Antibody variants against a TusA family sulfurtransferase

A cysteine in the loop just before a helix, the sulfur carrier of the TusA family, is the most distinctive residue of the site on this bacterial sulfurtransferase. The binder is an antibody Fv, numbered sequentially along each chain. All structures here are models, and the effects on binding are estimated from them without any experimental test.

Target: MNVELDCRGLLCPLPVIKLAKALPTVAIGETVTLLADDPAAAVDIPAWCRMRSQDLVEAAQKRYVVRRVS

Starting design: VH: EVQLQESGPGLVKPSQSLSLTCTVTGYSSSSAILWNWLRQLPGNKLEWMGYIVGTGYTEYNPSLKRRISITRDTSKNQFFLQLNSVTTEDTATYYCAREDLLSSDGMDYWGQGTSVTVSS VL: DIQMTQTTSSLSASLGDRVTISCRASQDVKYGLNWYQQKPDGTVKLLIYYASNLQSGVPSRFSGSGSGTDYSLTISNLDQDDIATYFCQQSGSEVLTFGGGTKLEIK

The two are predicted to dock like this:
Amino acid sequence: MNVELDCRGLLCPLPVIKLAKALPTVAIGETVTLLADDPAAAVDIPAWCRMRSQDLVEAAQKRYVVRRVS
Amino acid sequence: EVQLQESGPGLVKPSQSLSLTCTVTGYSSSSAILWNWLRQLPGNKLEWMGYIVGTGYTEYNPSLKRRISITRDTSKNQFFLQLNSVTTEDTATYYCAREDLLSSDGMDYWGQGTSVTVSS
Amino acid sequence: DIQMTQTTSSLSASLGDRVTISCRASQDVKYGLNWYQQKPDGTVKLLIYYASNLQSGVPSRFSGSGSGTDYSLTISNLDQDDIATYFCQQSGSEVLTFGGGTKLEIK
């Protein structure tokens, strides 16, 4: 139900790739939480969510919560 | 411990479909698992074919996208490969493999491989 | 697709030797690089993930290094069990691709 990916220490695009793989493992309406400390993730994760039309529920302090909407 | 085992016909005629089963045994507590199919073509050429996840979502190698279908039967812990319109170029050893997104970035458990020959 | 090149297709070494197997990517994979061992009977094991992390249960005489486009697997104190073909694999893109393999023989 809740999936948490620890991507600290990973450089982009690896955190985004792991997010893209993990999101369809949860049901629609469920979330994936991503921990990522690469500064590029603060740009890349919101951009990915917009491109894929998924819901970025939280984005602060190297923590990203994404809800699957499709 | 998780174990994977491929099964299916070892000989398929050109233009027909290749169908394989991967049977998964052992306990896995992770919910973020990718169930992969791969093949090894002549000359040690390993090729990722695609994966299926627990919700039924699939992702395929674009080189195979029009011919490949991966499905699953959750009641029997099995997932399946179908490759349509095969040619002799599809002769390979086929593997299924698990990728656990919560542990490593790699495929940590592989089946033993099953040889498939496409020949008239 | 990112092409992975293992220039050395086979090498021969003695028990106790240290060998290095190289892998080059056609573009920067940002440490998204795994190493696998395929035994002669066809069985496959993950050795190294994310360039340098040792998979659980793999002997510490295996190590991985590299960055950008150039990565290496080092095997120290070669053992009879190390007779295998070694493959690199990139995970820096959605389409996974493998190197052509390096076959290790013990003379």

At the start, the heavy chain covers the target's helix. Heavy-chain Glu99 and Asp105 form salt bridges with target Lys21 and Lys18 respectively, heavy-chain Leu34 and Leu101 lie against Lys21, and heavy-chain Val53, Thr55 and Tyr57 gather around target Pro24. Light-chain Lys30, Tyr31 and Tyr50 meet the target's cysteine loop at Leu10 and Leu11. Each variant is made from, and compared with, the parent, meaning the best design so far.

With aspartate in place of heavy-chain Gly54, predicted binding is greatly reduced. This CDR-H2 glycine makes no lasting contact with the target, and the variant cannot be placed reliably, so contacts offer no explanation. The loop may need a backbone shape that glycine adopts most easily.

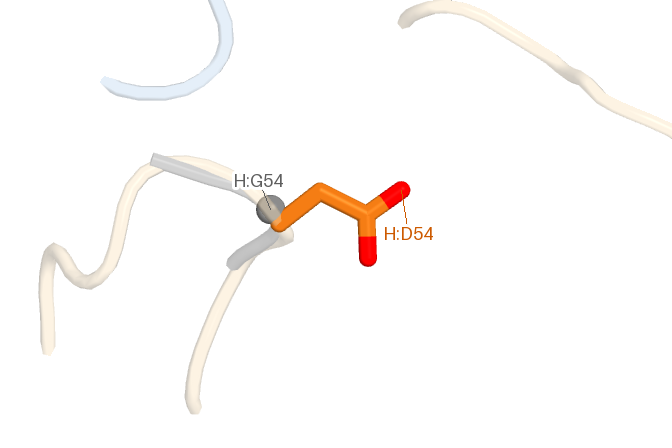
Aspartate in place of heavy-chain Gly54, overlaid on the parent's pose, with old side chains gray, new ones orange and target residues blue, though none is near enough to appear here. Throughout, dashed lines are the polar contacts of just the one model drawn; the text follows the consensus of the predictions, so the two can differ.

Arginine in place of light-chain Lys30 has a positive predicted effect, and this variant becomes the parent. Both side chains rest against target Leu11 from CDR-L1, so the gain involves no new partner at this stage. Arginine keeps the positive charge, and its broad, flat end may cover the leucine better.

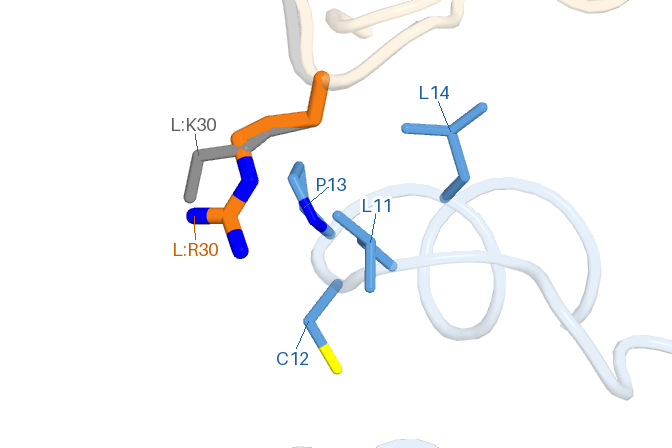
Arginine in place of light-chain Lys30, beside target Leu11, Cys12, Pro13 and Leu14.

A variant with glycine in place of heavy-chain Ala32 and lysine in place of heavy-chain Leu102 is expected to be a stronger binder, and both changes pass into the parent. In CDR-H1, Ala32 leans on target Val3, whereas Gly32 makes a backbone hydrogen bond to target Thr25. In CDR-H3, Leu102 only grazes the target strand from Val3 to Leu5, while Lys102 settles against Val3. Heavy-chain Ser31 also gains a hydrogen bond to the backbone of target Met1, and heavy-chain Leu101 now packs against target Lys18. The loops seem to seat more closely, though neither change can be credited alone.

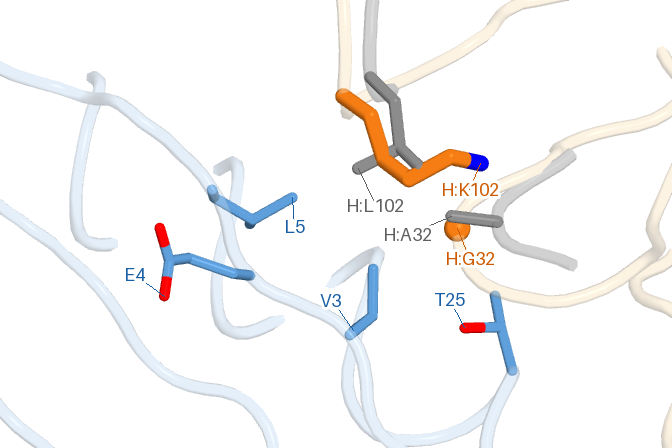
Lysine in place of heavy-chain Leu102 and glycine in place of heavy-chain Ala32, with target Val3, Glu4, Leu5 and Thr25.

Tyrosine in place of heavy-chain Val53, together with isoleucine in place of light-chain Tyr50, has a strongly negative predicted effect. In the parent, Val53 of CDR-H2 fits against target Pro24 and Thr25, while Tyr50 of CDR-L2 covers target Leu10 and Leu14 and hydrogen-bonds to the Leu11 backbone. The variant has no dependable pose. Crowding at the first position and loss of the ring and hydroxyl at the second are both plausible causes.

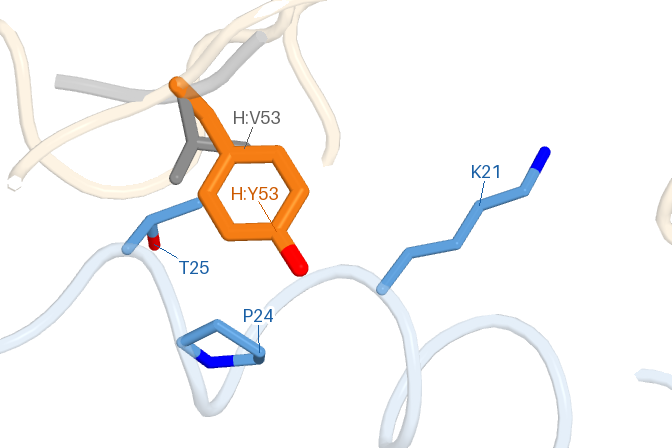
Tyrosine in place of heavy-chain Val53, near target Lys21, Pro24 and Thr25.

Predicted binding is reduced by leucine in place of heavy-chain Lys102 combined with serine in place of heavy-chain Gly106. The restored leucine only brushes the target strand, and position 106 stays out of steady contact. Heavy-chain Asp105 gains packing against target Lys18, but the Ser31 bond from the heavy chain to target Met1 disappears, as do the contacts of light-chain Tyr31 and Tyr50 with target Leu11. This fits a preference for lysine at 102, although the serine could also be disturbing CDR-H3.

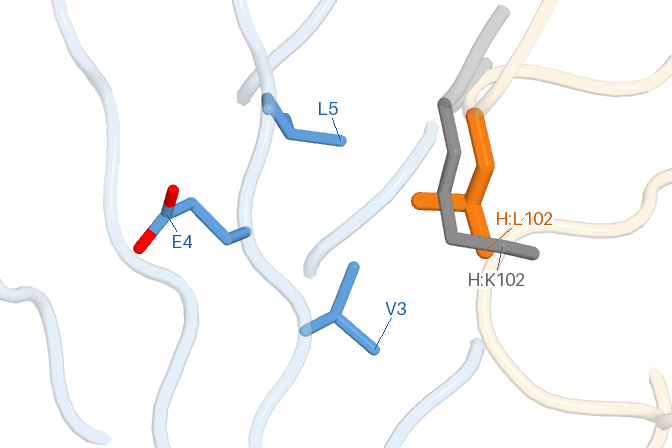
Leucine in place of heavy-chain Lys102, beside target Val3, Glu4 and Leu5.

With tyrosine in place of heavy-chain Leu101 and threonine in place of light-chain Gly92, the Fv is expected to be a weaker binder. Leu101 lies across target Lys18, Lys21 and Ala22. The tyrosine keeps the backbone hydrogen bond to Lys18 but trades packing there for target Leu5 and Thr25, also hydrogen-bonding to the latter. In CDR-L3, Thr92 presses on target Pro13 and Leu14 where glycine hardly reaches the helix, and light-chain Glu94 gains a salt bridge to target Arg52. However, heavy-chain Ser31, Gly32 and Lys102 lose their holds on target Met1, Thr25 and Val3, which may outweigh the additions.

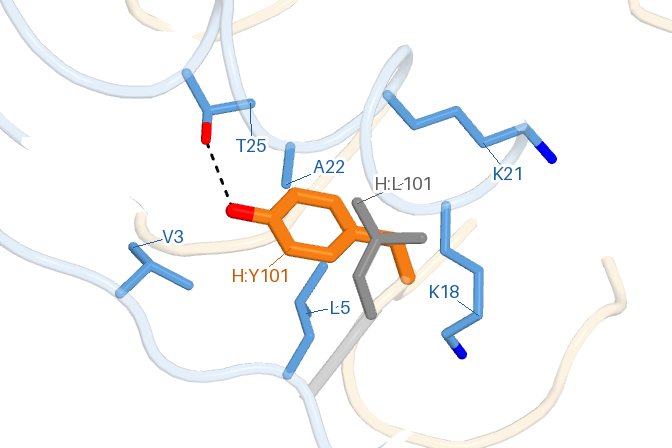
Tyrosine in place of heavy-chain Leu101, among target Leu5, Lys18, Lys21, Ala22 and Thr25.

Pairing tyrosine in place of heavy-chain Leu101 with arginine in place of heavy-chain Ser30 greatly reduces predicted binding. Ser30 skims target Thr25, and the arginine finds no stable partner. The tyrosine sits as before, and the same contacts of heavy-chain Ser31, Gly32 and Lys102 vanish. The shared losses suggest that the larger ring props this region away from the target, though neither variant isolates it.

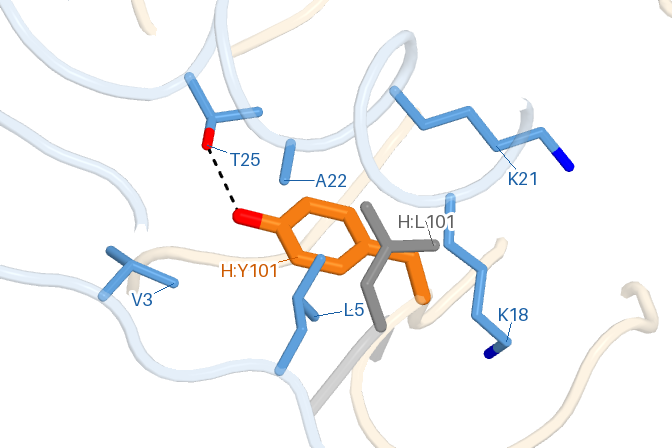
Tyrosine in place of heavy-chain Leu101, with target Val3, Leu5, Lys18, Lys21, Ala22 and Thr25.

Isoleucine in place of light-chain Val29 and glycine in place of light-chain Ser91 leave predicted binding essentially unchanged, so the parent stays. Position 29 has no regular target contact with either side chain, and position 91 remains at the fringe of target Leu14 and Ile17.

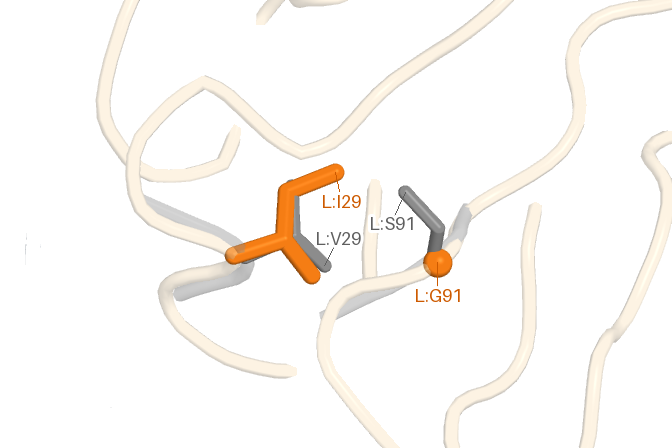
Glycine in place of light-chain Ser91 and isoleucine in place of light-chain Val29, with no target residue close enough to draw.

The predicted effect of aspartate in place of heavy-chain Tyr51 plus tyrosine in place of heavy-chain Asp105 is strongly negative. Position 51 loses its faint contact with target Lys21. Tyr105 lies against target Leu10 and Lys18 and hydrogen-bonds to the target's Asp6 backbone, but cannot replace the salt bridge to Lys18. Heavy-chain Glu99 also loses its bridge to Lys21, and heavy-chain Leu101 its packing against Lys18. Depriving both lysines of their acidic partners probably explains much of the cost.

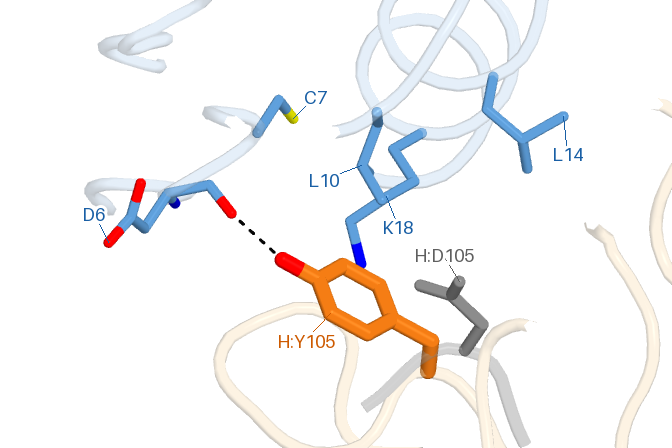
Tyrosine in place of heavy-chain Asp105, near target Asp6, Cys7, Leu10, Leu14 and Lys18.

For threonine in place of heavy-chain Ser103 with glycine in place of light-chain Ser91, the predicted effect is neutral, and neither is kept. Residue 103 of CDR-H3 does not engage the target in either form, and Gly91, like the serine, only skirts target Leu14 and Ile17.

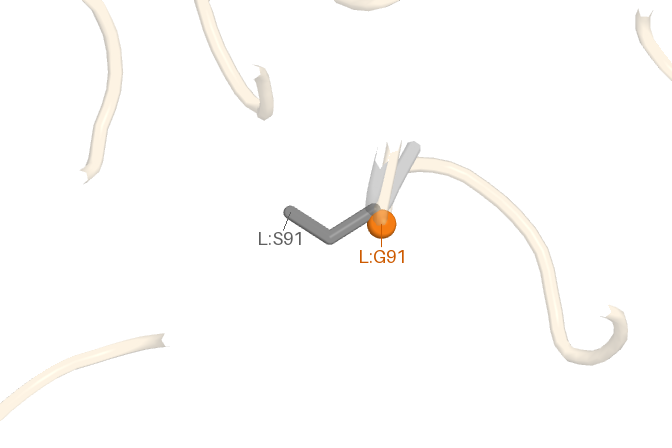
Glycine in place of light-chain Ser91, with no target residue in drawing range.

On its own, isoleucine in place of light-chain Val29 leaves predicted binding unchanged and is not adopted. Neither residue holds the target, and the extra methyl group seems to be accommodated within the antibody.

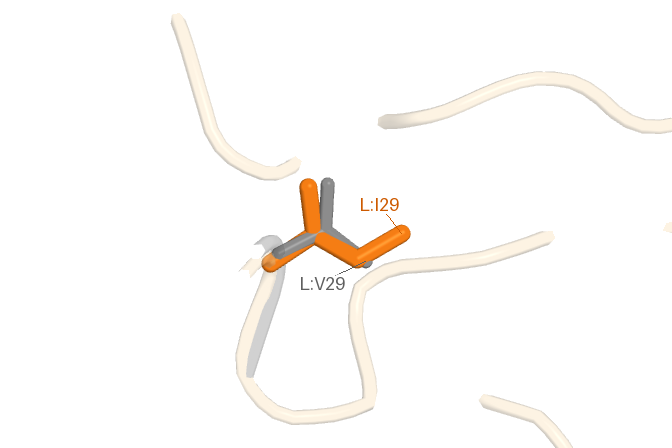
Isoleucine in place of light-chain Val29, with no target residue near enough to show.

Predicted binding is also unchanged with only threonine in place of heavy-chain Ser103, and the parent is retained. One small hydroxyl side chain replaces another, and neither makes a persistent target contact.

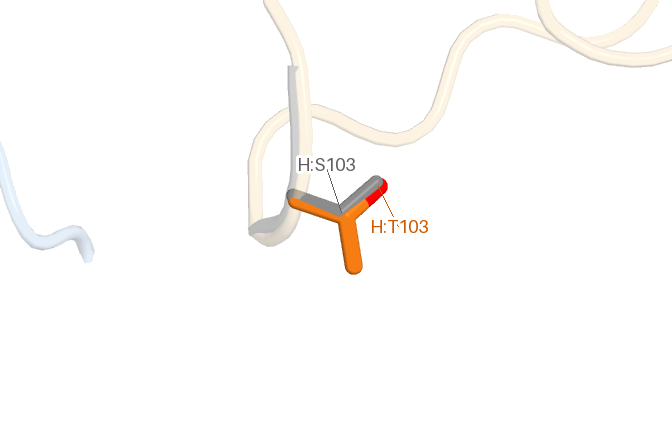
Threonine in place of heavy-chain Ser103, with no target residue close enough to appear.

Lysine in place of heavy-chain Val53 is expected to give a much weaker binder. Valine nestles against target Pro24 and Thr25, whereas the variant yields no trustworthy model of the complex. A long, charged side chain probably suits this close, largely nonpolar contact poorly, especially with target Lys21 nearby.

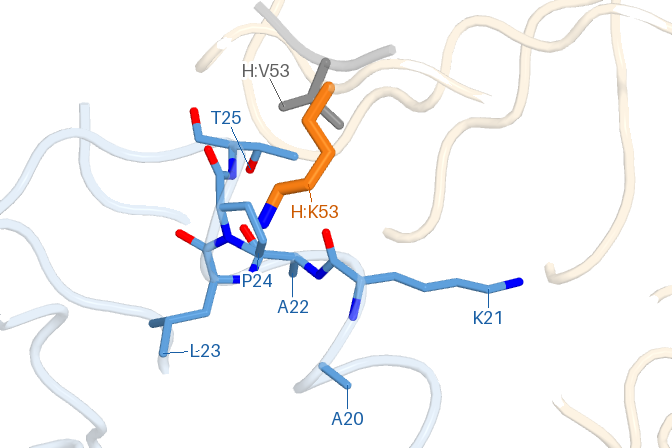
Lysine in place of heavy-chain Val53, overlaid on the parent's pose, with target residues Ala20 through Thr25.

Phenylalanine in place of light-chain Tyr50 reduces predicted binding. The ring still meets target Leu10, but the hydrogen bond to the backbone of target Leu11 and the packing against target Leu14 are gone. Since only the hydroxyl is removed, it appears both to anchor the cysteine loop and to position the ring.

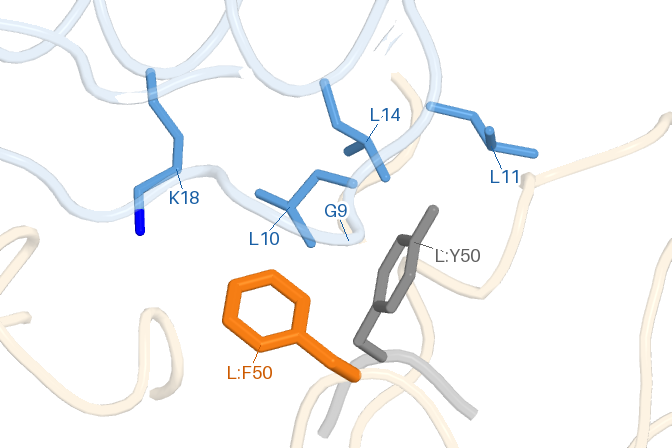
Phenylalanine in place of light-chain Tyr50, beside target Gly9, Leu10, Leu11, Leu14 and Lys18.

Leucine in place of heavy-chain Val53 has a large negative predicted effect. It touches target Pro24 and Thr25 as valine does, yet heavy-chain Glu99 loses its salt bridge to target Lys21 and heavy-chain Ser31 its bond to target Met1. Being hydrophobic is apparently not enough. The longer side chain may displace the heavy chain, a size limit that would also fit the tyrosine and lysine variants.

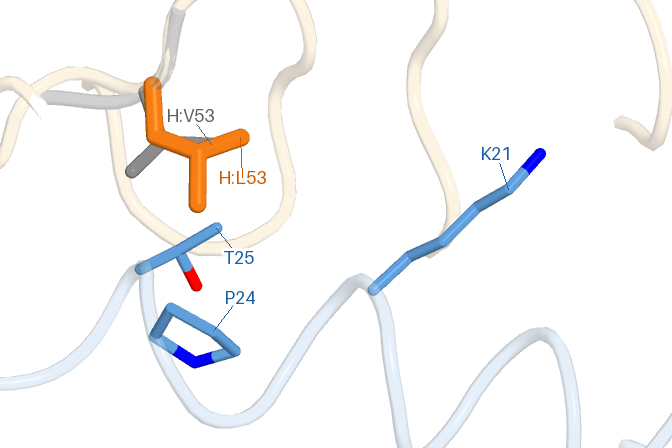
Leucine in place of heavy-chain Val53, with target Lys21, Pro24 and Thr25.

With glycine in place of heavy-chain Leu34 and alanine in place of light-chain Gly92, predicted binding is sharply reduced. Leu34 of CDR-H1 lines target Lys21, and glycine gives up that contact. Ala92 stays as marginal to target Pro13 and Ile17 as the glycine it replaces. Heavy-chain Ser104 gains a backbone hydrogen bond to target Lys18, but heavy-chain Leu101 stops packing there and heavy-chain Ser31 releases target Met1. The missing leucine is the likelier cause, although the two changes are not separated.

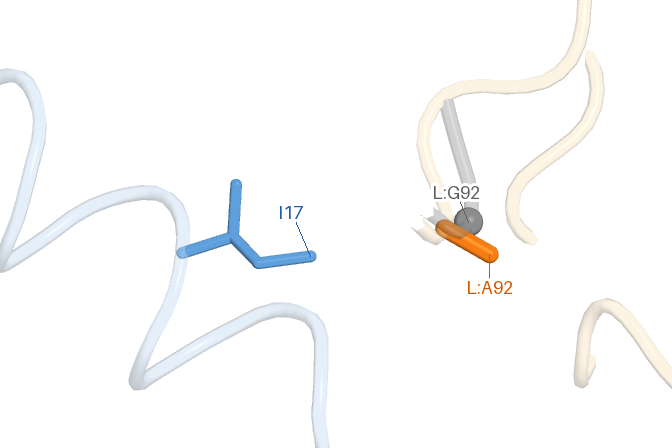
Alanine in place of light-chain Gly92, near target Ile17.

A variant with phenylalanine in place of heavy-chain Gly32 is expected to be a far weaker binder. The backbone hydrogen bond to target Thr25 survives and the ring reaches target Val3, Ala22 and Val32, while heavy-chain Ser31 loses its bond to target Met1. That loss hardly accounts for so large a drop, and the ring may strain a place where the loop runs close to the target.

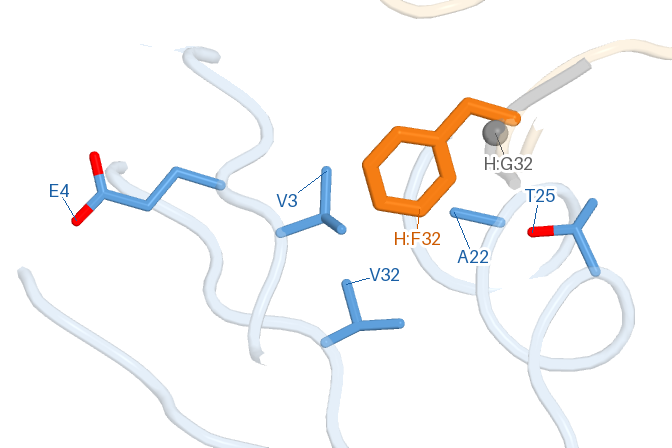
Phenylalanine in place of heavy-chain Gly32, among target Val3, Glu4, Ala22, Thr25 and Val32.

Phenylalanine in place of light-chain Tyr31 has a neutral predicted effect and is not carried forward. Either ring rests on target Leu11, which suggests that this CDR-L1 position contributes through its aromatic surface and can spare the hydroxyl.

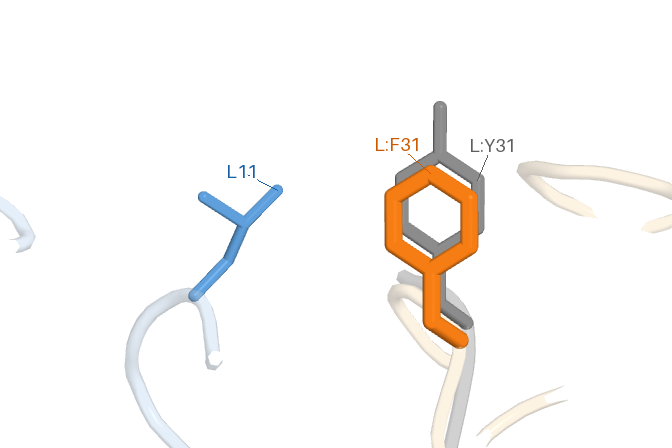
Phenylalanine in place of light-chain Tyr31, beside target Leu11.

The best design overall has arginine in place of light-chain Lys30, glycine in place of heavy-chain Ala32 and lysine in place of heavy-chain Leu102. Its predicted binding is greatly improved over the start, and its interface is modeled with confidence. In this model, light-chain Arg30 also hydrogen-bonds to the backbone of target Cys12.

Final design: VH: EVQLQESGPGLVKPSQSLSLTCTVTGYSSSSGILWNWLRQLPGNKLEWMGYIVGTGYTEYNPSLKRRISITRDTSKNQFFLQLNSVTTEDTATYYCAREDLKSSDGMDYWGQGTSVTVSS VL: DIQMTQTTSSLSASLGDRVTISCRASQDVRYGLNWYQQKPDGTVKLLIYYASNLQSGVPSRFSGSGSGTDYSLTISNLDQDDIATYFCQQSGSEVLTFGGGTKLEIK

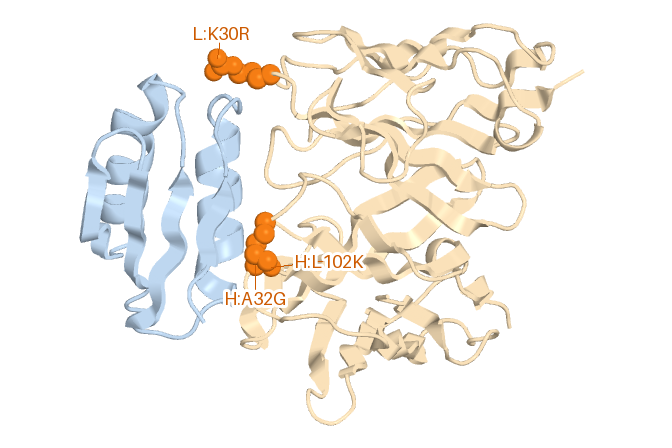
The final complex, with the target pale blue, the binder pale orange and the side chains that differ from the start as orange spheres.

The predictions favor a binder that meets target Lys18 and Lys21 with both charge and nonpolar surface: acids at heavy-chain 99 and 105 for their tips, and leucines at heavy-chain 34 and 101 along their stems. Near target Pro24 and Thr25 they favor compact residues, with valine at heavy-chain 53 and glycine at 32 and 54. Lysine at heavy-chain 102, alongside Gly32, suits the strand at target Val3. At the cysteine loop, the preferred light-chain residues are arginine at 30, an aromatic ring at 31 and tyrosine, with its hydroxyl, at 50.

Small changes at light-chain 29 and 91 and heavy-chain 103 make little predicted difference. The models argue against added bulk at heavy-chain 32, 53 and probably 101, and against removing the partners of the target's lysines. Larger side chains often find new contacts here, but repeatedly at the expense of existing salt bridges or hydrogen bonds.